Nanobody mutations against a GyrI-like domain-containing protein from Proteiniclasticum

Target sequence: MIPEIALKQQGYQPIMSIRTVTRMEDLPKLIGEKFMRIDRYLKDLGVENSGAPFVAYYNLDMAKLDVEIGFPVEDILPGEGEMCPGELPEGPWVTTLYEGPYEGMKVAYEAMMAWMAVNGWEVAGPYYEMYLNSPDEVKPEKLMTRIEVVVKKAEEESHGMFRND

Starting nanobody: QVQLVESGGGLVQPGGSLRLSCAASGFLFSFLGMNWYRQVPGQGLEWVTSIGTDGTTNYADSVKGRFTVSRDNPKSTVSLQMNSLKPEDTGVYYCMALSPPVEFGGHWGQGTQVTVSS

Computed backbone of the complex, before any changes:
Amino acid sequence: MIPEIALKQQGYQPIMSIRTVTRMEDLPKLIGEKFMRIDRYLKDLGVENSGAPFVAYYNLDMAKLDVEIGFPVEDILPGEGEMCPGELPEGPWVTTLYEGPYEGMKVAYEAMMAWMAVNGWEVAGPYYEMYLNSPDEVKPEKLMTRIEVVVKKAEEESHGMFRND
Amino acid sequence: QVQLVESGGGLVQPGGSLRLSCAASGFLFSFLGMNWYRQVPGQGLEWVTSIGTDGTTNYADSVKGRFTVSRDNPKSTVSLQMNSLKPEDTGVYYCMALSPPVEFGGHWGQGTQVTVSS
Repeated sequence: MIPEIALKQQGYQPIMSIRTVTRMEDLPKLIGEKFMRIDRYLKDLGVENSGAPFVAYYNLDMAKLDVEIGFPVEDILPGEGEMCPGELPEGPWVTTLYEGPYEGMKVAYEAMMAWMAVNGWEVAGPYYEMYLNSPDEVKPEKLMTRIEVVVKKAEEESHGMFRND
Repeated sequence: QVQLVESGGGLVQPGGSLRLSCAASGFLFSFLGMNWYRQVPGQGLEWVTSIGTDGTTNYADSVKGRFTVSRDNPKSTVSLQMNSLKPEDTGVYYCMALSPPVEFGGHWGQGTQVTVSS
């Protein structure tokens, strides 16, 4: 069952993150390593993350995946080495909550893209996977992943535009 | 809901040329790395070439210098120019793009047959 797809207005949200380029086959190890590194840094600063860890994808190039691995935080914090303070893009996002194994997320992405096409939205930035729990905590069918994409309103052509799709 | 449709396959004599095309839809094309694979009879799937989102190309050693991949982002197409074809190039050629989720996602076209025979 596909959860409800919705439009949201993303506001100000500081993050601590690492932006890097990787090959697809290295990605699982890299994500785990960077989450642990950022988590340790936040603990050393005496702060807690303010929400789920995330990976943002800036392209879909297997040899040169451009990714950002991070945590939301309450306030801007100093960076250290590859760990940089930043913020999530403000503005419209399309969001959905997926429950299930990670390999099953394709259905959620397809539903999101179909929903965006019908509702006149197009991709305008990275897409995010927010991991609300982990495989260390729950069985695969109970994994919860929030899937979000930065969007903009699709422009209408002045000539040749069809009504009702 | 990426859709990939290949065309341009056929029968050609050794030393000949073919141009394959792959039309993509259903996702932002400028976001996609595009790949060509082939299935040679009696063998597994073999990577042929890739073209990245930044236009960087890479080729398998077996086709380097003979094949050229290119992309046309406004038209959402990728092309494979195949020159100096050999019988060993015979196979079904597929275009492929990643789709989310990246670790488990991949979308393949239907394939187009290339036959190099006298």

The site spans target helices carrying M24, Y109 and M113, strands carrying Y57, V123 and Y127, and a loop from Y58 to K64. At the start, the binder's CDR1 and CDR3 flank target L60, while CDR2 meets target D61 and K64. Numbering is sequential along each chain and follows no antibody scheme. All structures and binding outcomes here come from computation, and none has been measured.

1. Binder L28, in CDR1, rests against target V123. Relative to the starting design, would L28W be expected to raise or lower binding? Result: Raise it, most likely by a lot. The tryptophan reaches target Y109, M112, M113, M116, V123, Y127 and V149. Its broad ring probably fills a hydrophobic pocket that leucine only borders, outweighing a lost backbone hydrogen bond between binder G33 and target L60. L28W is carried forward.

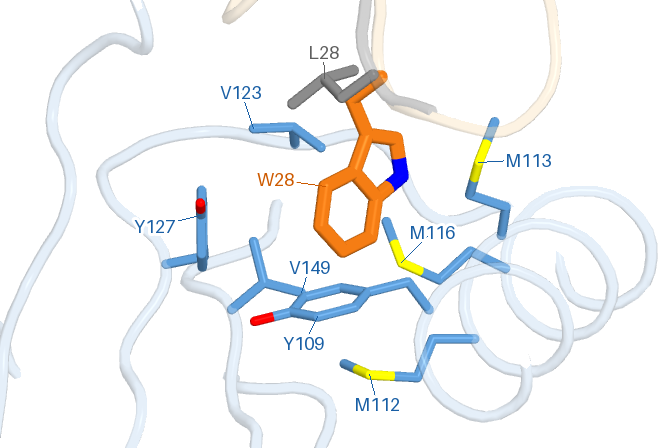
L28W among target Y109, M113, M116, V123 and Y127, with the old side chain gray, the new one orange and target residues blue. Dashes in these pictures mark polar contacts in a single prediction; a bond that most other predictions lack is treated as absent in the text.

2. Binder W28 occupies that pocket, and the backbone of G33, also in CDR1, hydrogen-bonds to target D61. Is W28T/G33A a predicted upgrade over the best design so far? Result: No, it is a large downgrade. No reliable pose emerges. Threonine may leave the pocket empty and alanine may crowd the target loop, but their effects cannot be separated here.

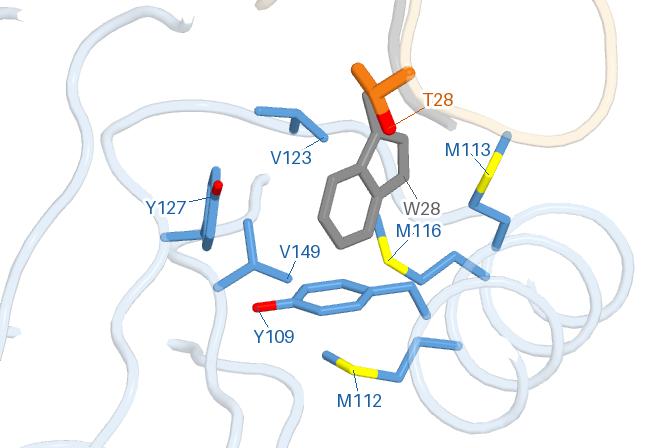
W28T with target Y109, M113, M116, V123 and Y127.

3. Binder F104, in CDR3, lies against target E103. Is the binder expected to be worse after F104W than the best design so far? Result: Yes, much worse. The variant cannot be placed confidently, so contacts offer no explanation. The larger ring may not fit beside this helix.

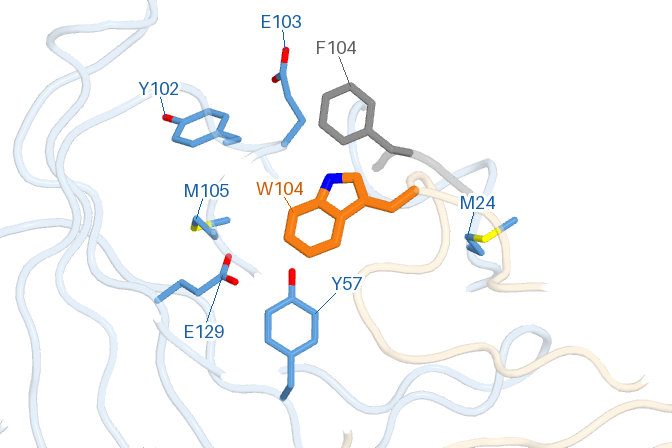
F104W near target Y102, E103 and M105.

4. Binder G26, in CDR1, grazes target E110 and M113. Is the G26D variant predicted to be worse at binding than the best design so far? Result: Yes, far worse. The aspartate finds no stable partner. Neighboring binder F27 loses target L60, Y109 and Y127, although binder P101 gains M105, K106 and Y109 on the target. CDR1 may need a backbone shape that glycine adopts most easily.

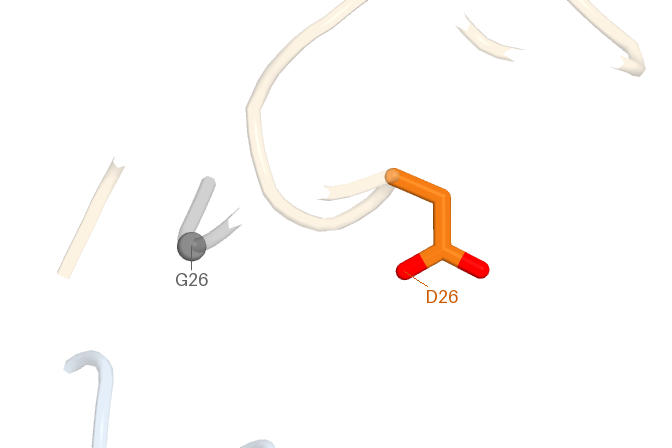
G26D on the binder, with no target residue near enough to draw.

5. Binder L32, in CDR1, brushes target L60 and D61, while L98, in CDR3, sits against target M24, M62 and L65. Would L32T/L98I be expected to raise or lower binding relative to the best design so far? Result: Raise it, most likely. Both new side chains pack against target L60, and I98 keeps target M24 and M62. Binder G33 regains its backbone bond with target L60, while binder F27 loses its packing there and on the target's Y109 and Y127. The beta-branched pair may seat the target loop more snugly, though neither can be credited alone. Both join W28 in the best design so far.

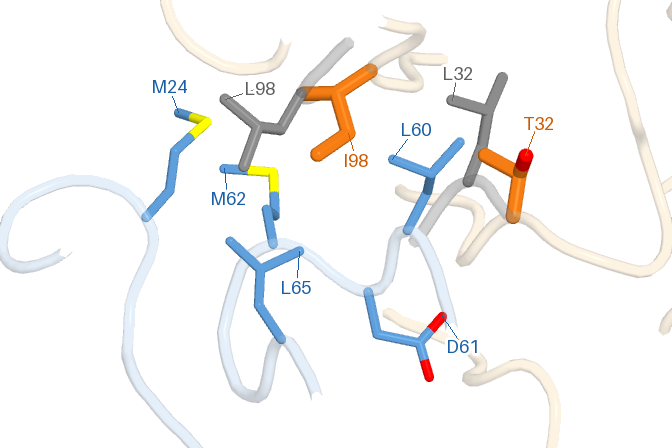
L32T/L98I around target M24, L60, D61, M62 and L65.

6. Binder G26 now has only a glancing contact with target M113. Does G26Q count as a predicted upgrade over the best design so far? Result: No, it is a downgrade. Glutamine makes no lasting target contact. Since a neutral residue also fares poorly, aspartate's charge is unlikely to be the whole story, and glycine's backbone freedom remains a plausible reason.

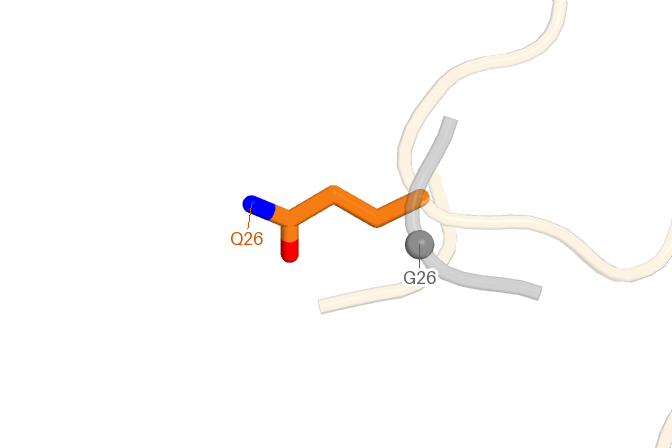
G26Q on the binder, with no target residue in drawing range.

7. Binder F27, in CDR1, skims target M113, and binder I98 nestles against target M24, L60 and M62. After F27I/I98W, is the binder predicted to be worse than the best design so far? Result: Yes, it is worse. I27 still only skims M113, and W98 keeps M24 and M62 but gives up L60. Binder M96 and E103 lose target M62 and P28, respectively. Tryptophan may be bulky enough to unsettle CDR3, though F27I could contribute.

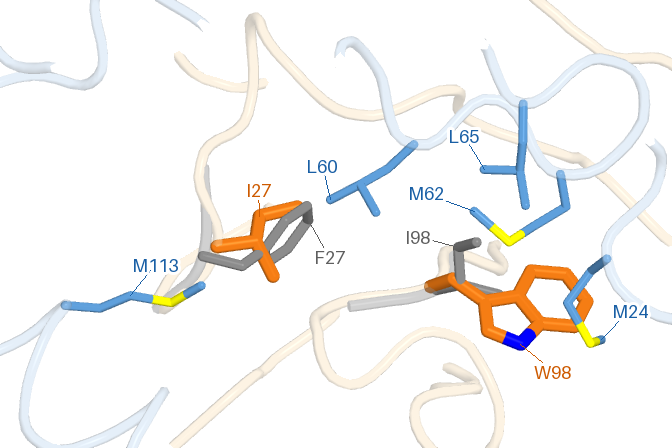
F27I/I98W with target M24, L60, M62 and M113.

8. Binder W28 contacts target M113, M116, V123, Y127 and V149, while binder S99, in CDR3, just reaches target L60. Is the W28T/S99I variant expected to bind worse than the best design so far? Result: Yes, far worse. T28 retains only target V123, I99 has no consistent contact, and binder I98 slips off target L60. The vacated pocket is the likeliest cause, consistent with variants 1 and 2, although W28T is never tested alone.

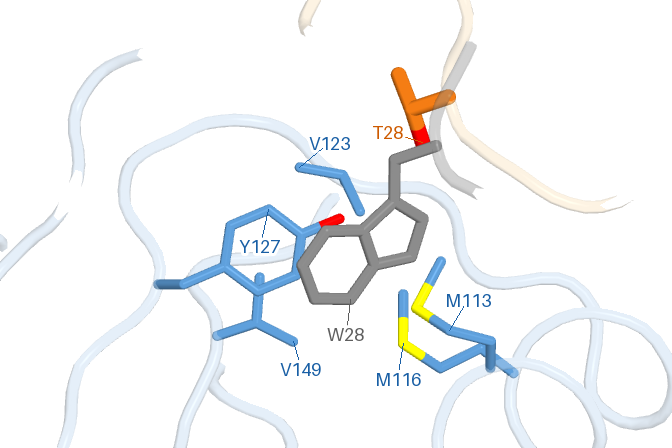
W28T beside target M113, M116, V123, Y127 and V149.

9. The backbone of binder G33 hydrogen-bonds with target L60 and D61. Compared with the best design so far, would G33P be expected to strengthen or weaken binding? Result: Weaken it, most likely by a wide margin. No dependable pose is found. Proline lacks a backbone NH and adds a rigid ring. Together with variant 2, this suggests that there is little room for any side chain here.

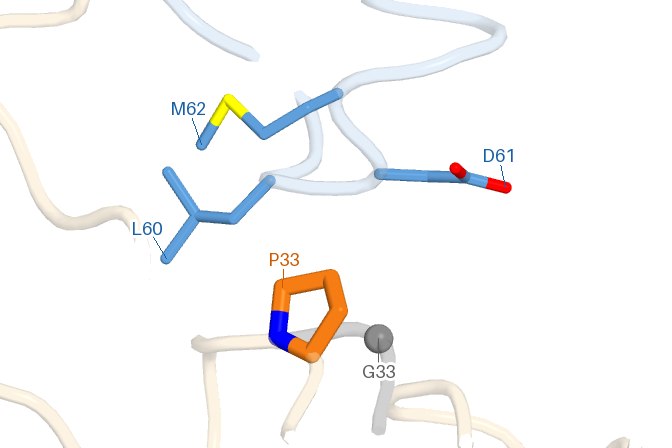
G33P next to target L60, D61 and M62.

10. Binder G26 lightly touches target M113. Binder F31, in CDR1, packs against target Y58, N59, L60, V123 and Y127 and shares a backbone hydrogen bond with L60. Is G26L/F31W an expected upgrade over the best design so far? Result: No, it is a steep downgrade. L26 gains no steady contact. W31 keeps the bond but trades packing with target N59, L60 and Y127 for G125 and P126, and binder W28 loses target M116. The bigger ring may sit poorly, but replacing G26 is already costly by itself.

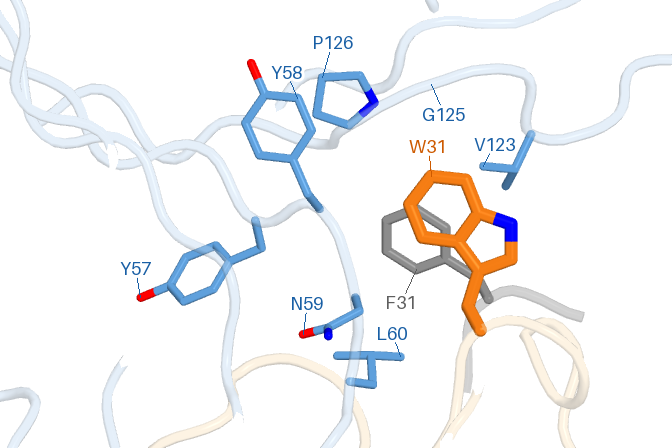
F31W among target Y58, N59, L60, V123, G125 and P126.

11. In CDR3, binder P101 lies on target M105, K106 and Y109, and binder V102 on target M24, L27 and Y57. Does P101V/V102P give a worse binder, in prediction, than the best design so far? Result: Yes, a much worse one. The complex has no trustworthy pose. Moving the proline along by one position probably reshapes the loop and disturbs both sets of contacts.

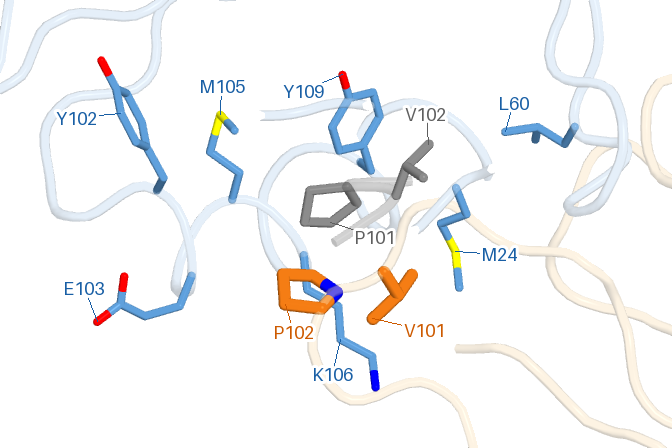
P101V/V102P near target M24, M105, K106 and Y109.

12. Binder M96, at the base of CDR3, leans on target M62. Is the M96S variant modelled as worse at binding than the best design so far? Result: Yes, far worse. Serine holds no regular contact, the pose shifts, and the salt bridge from binder D54 to target K64 disappears. Methionine's long, nonpolar side chain probably helps set the binder's orientation.

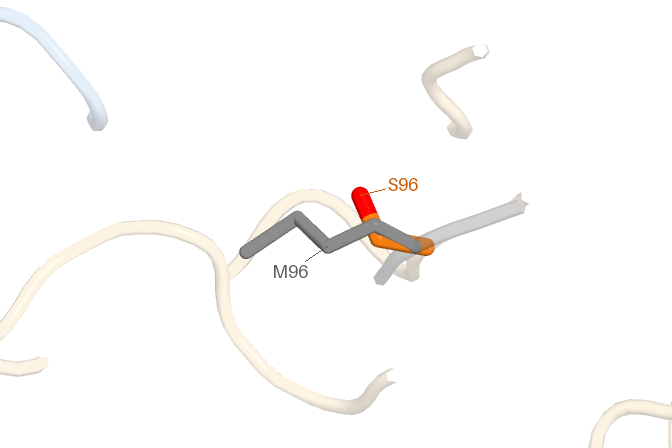
M96S on the binder, with no target residue close enough to show.

13. Binder N35, in CDR1, grazes target M62. Binder D54, in CDR2, forms a salt bridge with target K64 while sitting near the like-charged D61. Would N35S/D54K be expected to raise or lower binding relative to the best design so far? Result: Lower it, most likely sharply. No convincing pose remains. Lysine could relieve repulsion from target D61, but it would put a positive charge beside K64, which may cost more. The share due to N35S is unknown.

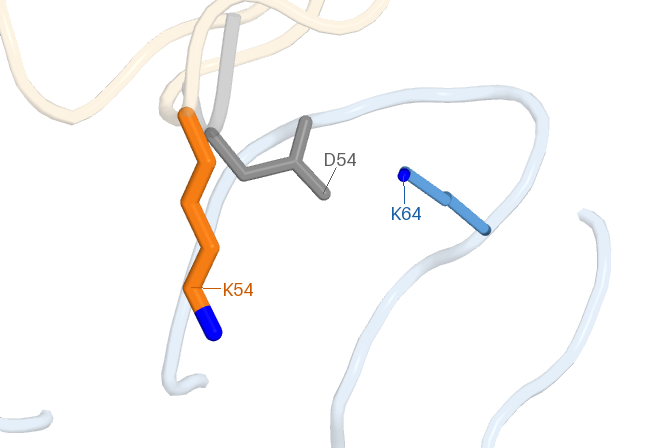
D54K with target K64.

14. Binder G33 makes backbone bonds to target L60 and D61, and binder G52, in CDR2, is at the edge of contact with D61. Is G33Y/G52E a computed upgrade over the best design so far? Result: No, it is a major downgrade. The binder's placement becomes uncertain. Tyrosine may crowd the target loop, as other G33 replacements seem to, and glutamate may repel target D61.

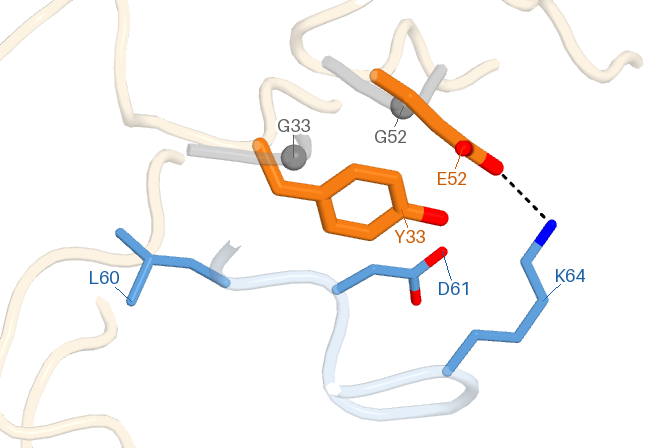
G33Y/G52E near target L60, D61 and K64.

15. Binder T53, in CDR2, packs against target D61 and hydrogen-bonds to it through both backbone and side chain. Is the binder expected to be worse after T53V than the best design so far? Result: Yes, much worse. No pose can be assigned with confidence. Valine has nearly threonine's shape but lacks its hydroxyl, so the lost hydrogen bond is the probable cause.

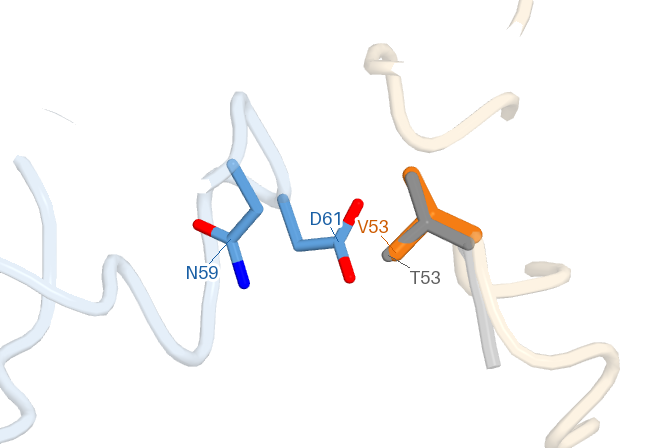
T53V beside target N59 and D61.

The best design overall is variant 5, carrying L28W/L32T/L98I. It has a confidently modelled interface and is predicted to bind far better than the start.

Final nanobody: QVQLVESGGGLVQPGGSLRLSCAASGFWFSFTGMNWYRQVPGQGLEWVTSIGTDGTTNYADSVKGRFTVSRDNPKSTVSLQMNSLKPEDTGVYYCMAISPPVEFGGHWGQGTQVTVSS

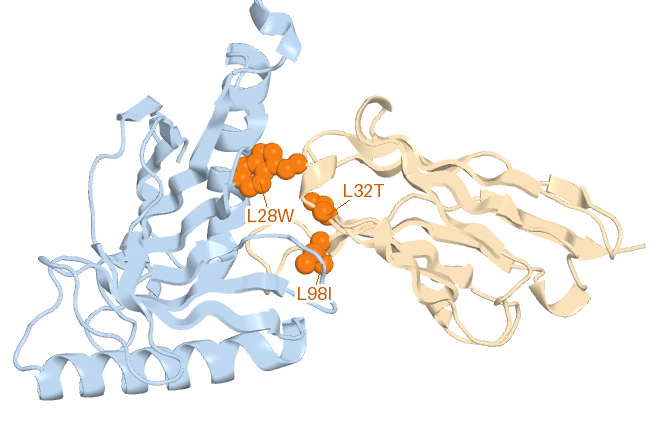
The final complex, with the target pale blue, the binder pale orange and the side chains changed from the start as orange spheres.

The predictions favor a large aromatic at binder position 28, filling the pocket around target M113, M116, V123 and Y127. Around target L60 and M62, they favor phenylalanine at binder 31, the compact pair T32 and I98, a long nonpolar side chain at 96, and glycine at 33 for close backbone bonding. Target D61 appears to want a hydroxyl at binder 53, and target K64 an acid at binder 54. Along the target helices, the predictions support keeping binder P100, P101, V102 and F104. They disfavor replacing binder G26 or G33, moving the proline at 101, and adding tryptophan at 104 or, less certainly, at 31 or 98.